Recognition of FliW by a designed minibinder

The site on flagellar assembly factor FliW, from Leptospira borgpetersenii serovar Hardjo-bovis, spreads nonpolar side chains over strands, loops and a C-terminal tail, with charged residues among them. A binder must cover this uneven surface while compensating any polar groups it removes from water. Here a 72-residue minibinder is varied, each mutant being made from the running best and compared with it. All structures and effects on binding are computed estimates, and none has been tested by experiment.

Target sequence: MEIEIQTKPFGKMQISEKQILSFPEGLLGFEDYKKFALIEEEEESVFKWLQSVEEVDLAFVVIPPSLFKKEYKPLISEQELQGIGITDLEDGLMLVIVTVPGEDPALMTANMQGPILINKKTLLGKQFISRNESHSVREKILASAAVEMD

Starting binder: KRRQWLFKLELDDKPYFLFIFPTEDGKDYAIKVRPVKEEEKNLSEEEKKELLKEGYKEFLKNPGKFQFAPVQ

Computed backbone of the complex, before any changes:
Amino acid sequence: MEIEIQTKPFGKMQISEKQILSFPEGLLGFEDYKKFALIEEEEESVFKWLQSVEEVDLAFVVIPPSLFKKEYKPLISEQELQGIGITDLEDGLMLVIVTVPGEDPALMTANMQGPILINKKTLLGKQFISRNESHSVREKILASAAVEMD
Amino acid sequence: KRRQWLFKLELDDKPYFLFIFPTEDGKDYAIKVRPVKEEEKNLSEEEKKELLKEGYKEFLKNPGKFQFAPVQ
């Protein structure tokens, strides 16, 4: 069963209800927005799009952090995880928000202190704050560009 | 203001190309990530420039295949 949503880059899209995620507490800084679509151009794409279904201008680029940091393990208590109905990190889909600074995309960062976990069965999601003090809110994920052109 | 970028990065021990193009209005970056093909593992500087040019043509033709991130 599909619903229609408005997106900035794609315009109107038909999205499966299985792509609609519920964030009862929203995201940090965006607590009033409770429903997001997780958009992938193709199955298992690297970058994904977390698009608000309520505000067309509100979308985030997200990536599974294990793809670039294999040992990444946020410190989140079992009690916190139970808030979205999971008992350990492996039960959830984990994503981190990517930020692309305007002056230099090579400075692209991921928020490794604020991972998003999603219960794949209930589609409940939450942005957590890792209690591991070594995790950065702005971890660089790129080196210098291989090619730059005007 | 129309600068374009090609990055090479490792994800899960596999190489990927990352293309970045500013949108016409300058408010977003268009982003595409794909695996590096076997024949692309040892490209010359000029071959990388051609790859970036072809990526830009694809962006103009099919912008919906790209992810967009706001310019911060």
């Amino acid at each position: 069963m599909e619903i229609e949503i408005q997106t900035k880059p794609f315009g109107k899209m038909q999205i499966s209800e299985k792509q609609i995620l519920s964030f009862p507490e929203g995201l940090l800084g965006f607590e009033d927005y409770k429903k997001f679509a997780l958009i992938e151009e193709e199955e298992e794409s690297v970058f994904k799009w977390l698009q608000s279904v309520e505000e067309v201008d509100l979308a985030f680029v997200v990536i599974p952090p294990s793809l670039f940091k294999k040992e990444y393990k946020p410190l989140i208590s079992e009690q916190e995880l139970q808030g979205i109905g999971i008992t350990d990190l492996e039960d959830g889909l984990m994503l981190v928000i990517v930020t692309v600074p305007g002056e230099d995309p090579a400075l692209m960062t991921a928020n490794m202190q604020g991972p998003i976990l999603i219960n794949k069965k209930t589609l409940l999601g939450k942005q957590f704050i890792s209690r591991n003090e070594s995790h950065s809110v702005r971890e660089k994920i790129l080196a210098s560009a291989a090619v730059e052109m005007d | 203001k129309r600068r374009q970028w090609l990055f090479k990065l490792e994800l899960d021990d596999k190489p990927y190309f990352l293309f970045i193009f500013p949108t016409e209005d300058g408010k977003d970056y268009a982003i595409k990530v794909r695996p590096v093909k076997e024949e692309e593992k040892n490209l010359s500087e000029e071959e990388k420039k051609e790859l970036l040019k072809e990526g830009y043509k694809e962006f103009l033709k099919n912008p919906g295949k790209f992810q967009f991130a706001p310019v911060q």

1. The first mutant combines R2->P, K65->N, Q67->F and F68->L. Binder R2 and K65 only graze the target, Q67 packs against target F47 and hydrogen-bonds to its backbone, and F68 rests on target P9 and W49. The mutant scores above the start and becomes the running best. F67 reaches target E41, F47, K48, W49 and V61, while the L68 backbone hydrogen-bonds to W49. An aromatic ring covering this largely nonpolar patch is a plausible cause, though no substitution is isolated.

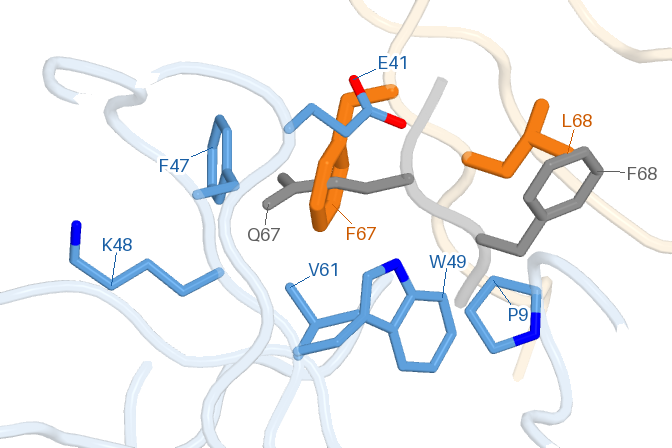
Q67->F and F68->L near target P9, F47, W49 and V61, with old side chains gray, new ones orange and target residues blue. Here and below, any dashes link polar atoms that lie close in one sampled model; the discussion ignores those that don't recur across predictions.

2. Next come W5->I, L6->F, Y29->I and K49->L. W5 touches target P105 and E148, L6 pairs with the backbone of target A146 and V147, Y29 covers target V100, G102 and P105, and K49 meets target V147 and M149. This mutant scores far below the running best. It has no reliable modeled placement, so contacts cannot explain the result, although removing both rings from target P105 may contribute.

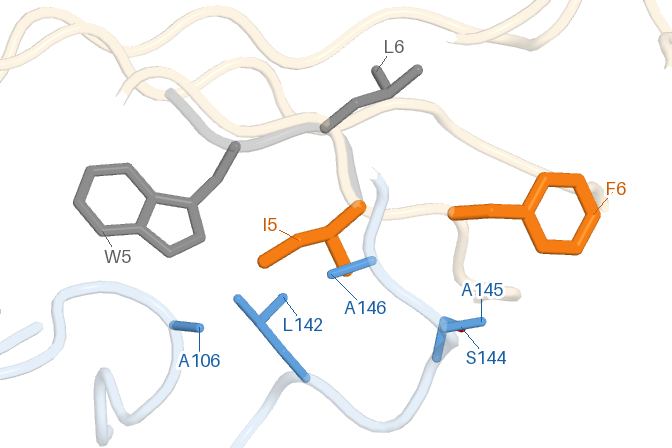
W5->I and L6->F near target A106, L142 and A146, with the old binder laid onto the new pose.

3. Q4->N and F7->I alter the first strand, where Q4 pairs with the backbone of target M149 and F7 sits among target A106, L142, S144 and A145. The pair scores below the running best. N4 pairs with target D150 instead, and I7 keeps only A106 and L142. The smaller, branched side chain probably fills this space less well, but the shifted pairing may also matter.

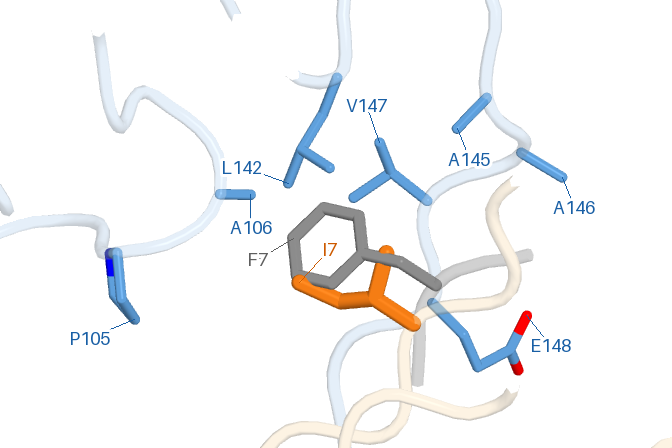
F7->I beside target P105, A106, L142 and A145.

4. This mutant carries Q4->Y, W5->V, E10->A and L52->V. Q4 and W5 lie along the target's tail, E10 brushes target L67 and F68, and L52, in the helix, touches target V147 and M149. It scores below the running best. The binder sits differently, with Y4 on target M149 and D150, V5 on P105 and M149, and V52 lacking a lasting contact. Lost bulk at positions 5 and 52 may be responsible.

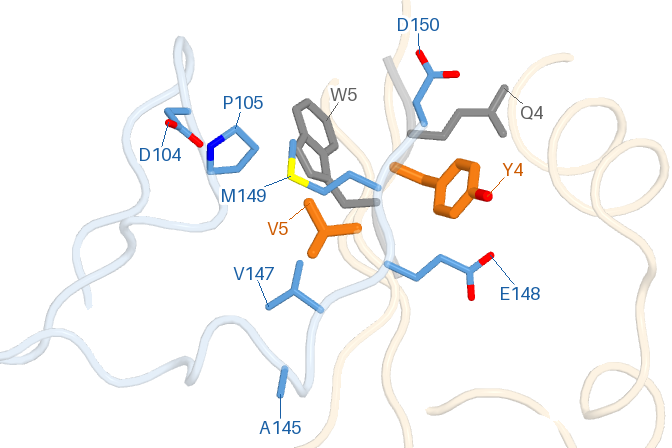
W5->V and Q4->Y near target P105, E148, M149 and D150.

5. Q4->L and K48->L accompany F67->K and L68->F. Binder Q4 and K48 meet target M149 and V147 respectively, F67 covers the patch around target F47, and L68 hydrogen-bonds to target W49. The result scores about level with the running best and is not retained. K67 packs against target F10 and W49 and forms a salt bridge with E41, while binder F68 regains target P9. These contacts may offset the loss of the ring at 67.

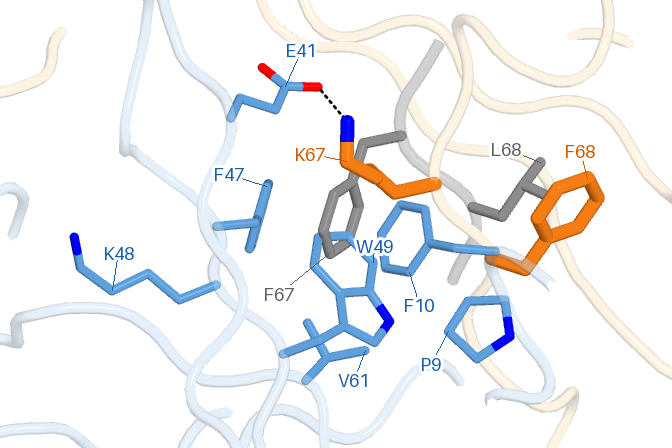
F67->K and L68->F among target P9, F10, E41, F47 and W49.

6. Q4->K is paired with K48->L, again changing the residues beside target M149 and V147. Scoring above the running best, this mutant replaces it. K4 keeps the backbone pairing, packs against target M149 and hydrogen-bonds to the backbone of D150, while L48 stays on target V147. A positive charge plausibly suits the acidic tail, and leucine suits a valine neighbor, but their shares cannot be separated.

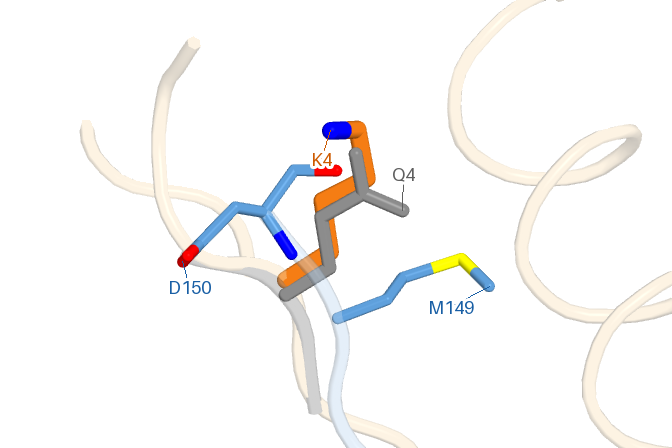
Q4->K beside target M149 and D150.

7. The substitutions are P2->R, L9->M, Y29->L and G64->S. P2, L9 and G64 make little or no contact, whereas Y29 lies on target V100, G102 and P105 and hydrogen-bonds to the G102 backbone. The mutant scores below the running best. R2 gains a salt bridge to target E148 and M9 reaches L142, but L29 keeps only V100, and binder R3 trades its salt bridges with target E148 and D150 for one with E103. Either disturbance could account for the decline.

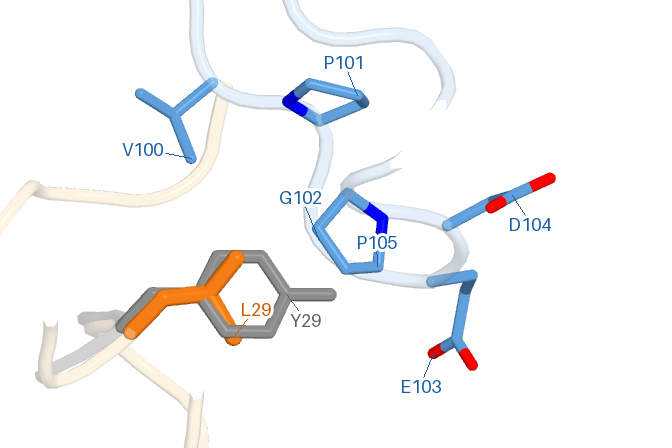
Y29->L against the target loop from V100 to P105.

8. F7->D is combined with E45->Y, K49->L and K53->M in the helix. F7 occupies the space by target A106 and L142, E45 skims target V147, and both lysines touch target M149. The combination scores far below the running best. No dependable bound arrangement emerges. Placing a carboxylate in nonpolar surroundings is a likely cost, although the helix substitutions may share the blame.

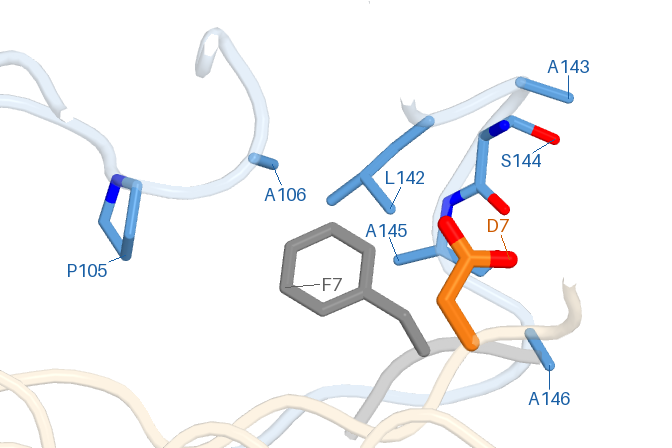
F7->D near target P105, A106, L142 and A145.

9. P2->N changes a residue at the fringe of the target's tail, and I31->W changes a third-strand residue resting on target F47. Together they score far below the running best. N2 remains peripheral, while W31 extends to target V61, V100 and M108, and binder L18 loses target F47. The indole may be too bulky to fit without disturbing its neighbors, so wider contact need not mean a better fit.

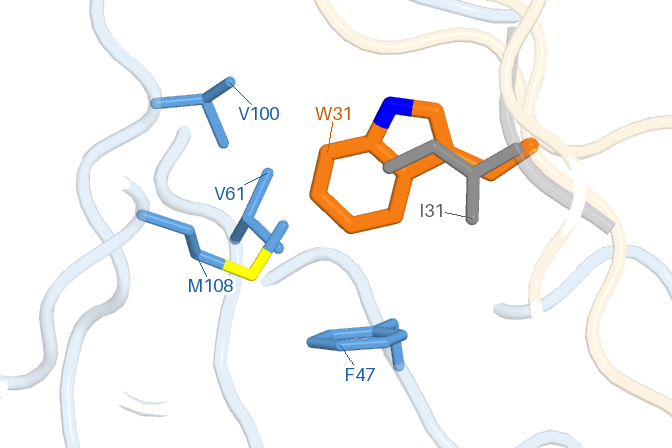
I31->W among target F47, V61, V100 and M108.

10. Y29->L returns with K1->G, K53->Q and E58->D. Y29 lies on the target loop around G102, K1 grazes target D150, K53 touches target M149, and E58 has no persistent partner. This set scores far below the running best. L29 holds target V100 and P105 without the hydrogen bond to G102, Q53 keeps M149, and binder K4 and L68 also lose hydrogen bonds. These modest changes do not explain so large a drop.

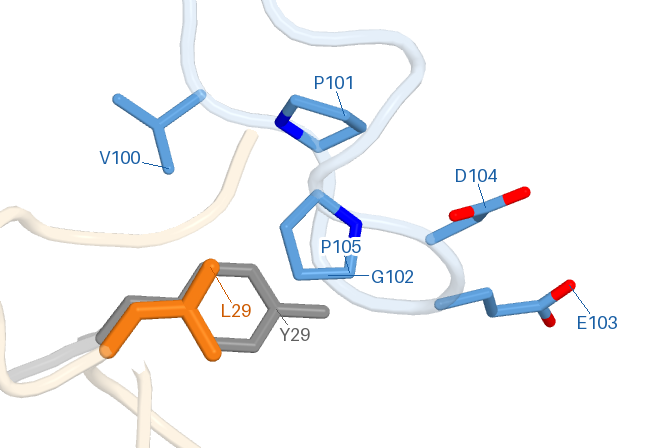
Y29->L beside target V100, G102 and P105.

11. F7->I now appears with D13->E, L18->F and L52->W. F7 sits by target A106 and L142, D13 forms a salt bridge with target K70, L18 touches target F47, and L52 lies on target V147 and M149. The mutant scores far below the running best. Its placement is too uncertain for contacts to be read. Underfilling at 7 and crowding at 18 or 52 are possible causes.

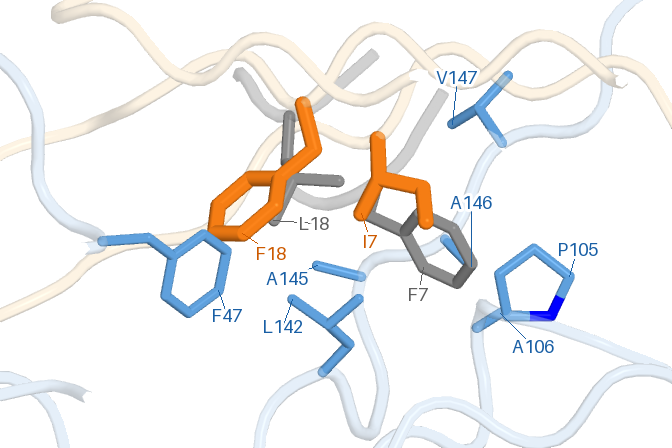
F7->I and L18->F near target F47, A106 and L142.

12. D28->F, Y29->L and I31->M remodel the third strand, alongside F66->Y. D28 and F66 have little or no contact, Y29 covers the loop around target G102, and I31 meets target F47. The mutant scores slightly above the running best and takes its place. F28 packs against target K8 and P9, L29 holds V100 and P105, and M31 adds M108. The new ring and the flexible methionine may supply the gain, and leucine at 29 is evidently tolerated in this company.

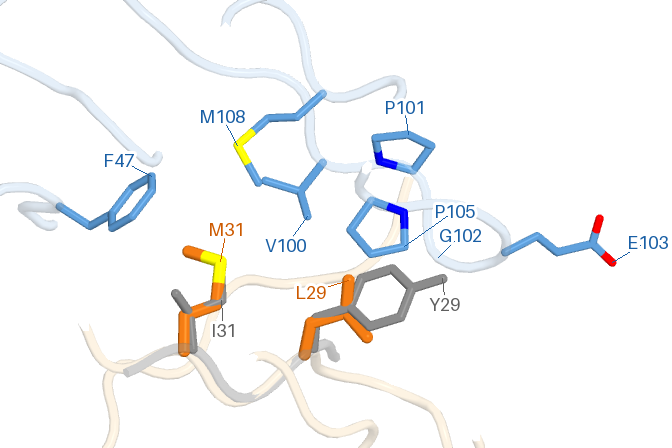
Y29->L and I31->M near target F47, V100, P105 and M108.

13. Near the binder's C-terminus, L68->F and V71->A replace residues touching target P9 and G102 respectively. The pair scores below the running best. Binder F68 still meets P9, but A71 hardly reaches the target. Since phenylalanine at 68 is tolerated in mutant 5, the shortened side chain at 71 is the likelier cause.

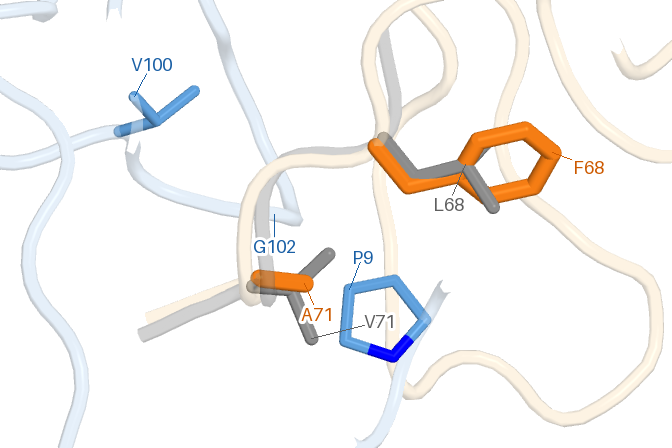
L68->F and V71->A with target P9, V100 and G102.

14. K1->G, E10->I, G26->E and K53->Q are made together. Of the old residues only K53, on target M149, makes firm contact. The mutant scores about the same as the running best, which stays. Q53 preserves that contact and the other positions remain marginal, consistent with the lack of effect.

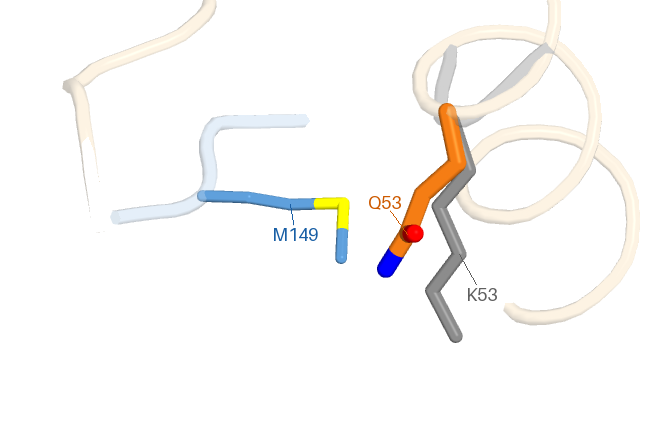
K53->Q beside target M149.

15. K49->R alters a helix residue on target V147 and M149, and F67->L replaces the ring on target F47, K48, W49 and V61. This mutant scores below the running best. R49 loses V147, while L67 keeps the same partners. Leucine may cover them less fully, but the loss at 49 is an equally possible explanation.

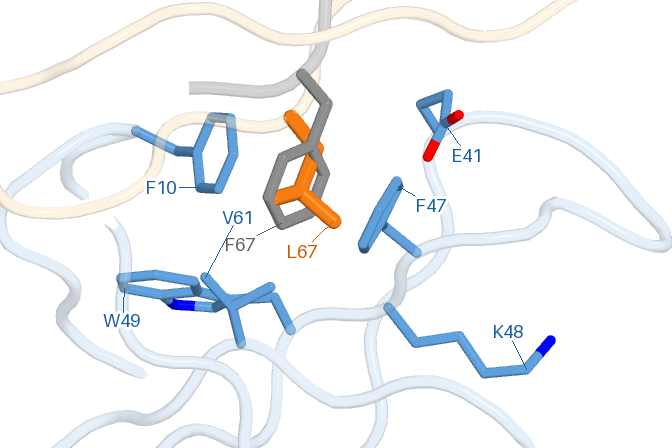
F67->L among target F47, K48, W49 and V61.

The best design overall is mutant 12, which also carries the substitutions of mutants 1 and 6. It scores far above the start, and its interface is predicted with moderate confidence.

Final binder: KPRKWLFKLELDDKPYFLFIFPTEDGKFLAMKVRPVKEEEKNLSEEELKELLKEGYKEFLKNPGNYFLAPVQ

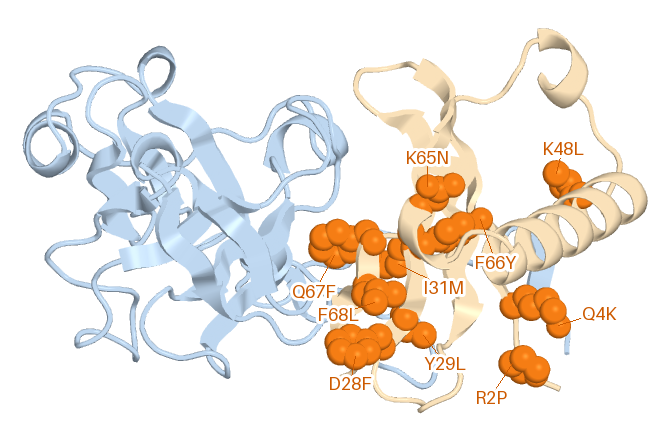
The final complex, with the target pale blue, the binder pale orange and side chains that differ from the start as orange spheres.

The predictions favor a binder whose first strand pairs with the backbone of the target's tail, presenting lysine at 4 to the acidic end, tryptophan at 5 to target P105 and E148, and phenylalanine at 7 to target A106 and L142. Binder L48, K49 and L52 support this pairing by packing against target V147 and M149.

On the remaining surface, they favor phenylalanine at 67 over target F47 and W49, although lysine reaching target E41 may serve. They also favor phenylalanine at 28 by target P9, a medium-sized nonpolar residue at 31, and valine at 71. Position 29 takes tyrosine or, in some combinations, leucine. Because substitutions always come in groups, each preference is an inference. With that caution, the predictions argue against a smaller or charged residue at 7, a smaller one at 5 or 71, tryptophan at 31, and a change of size at 52.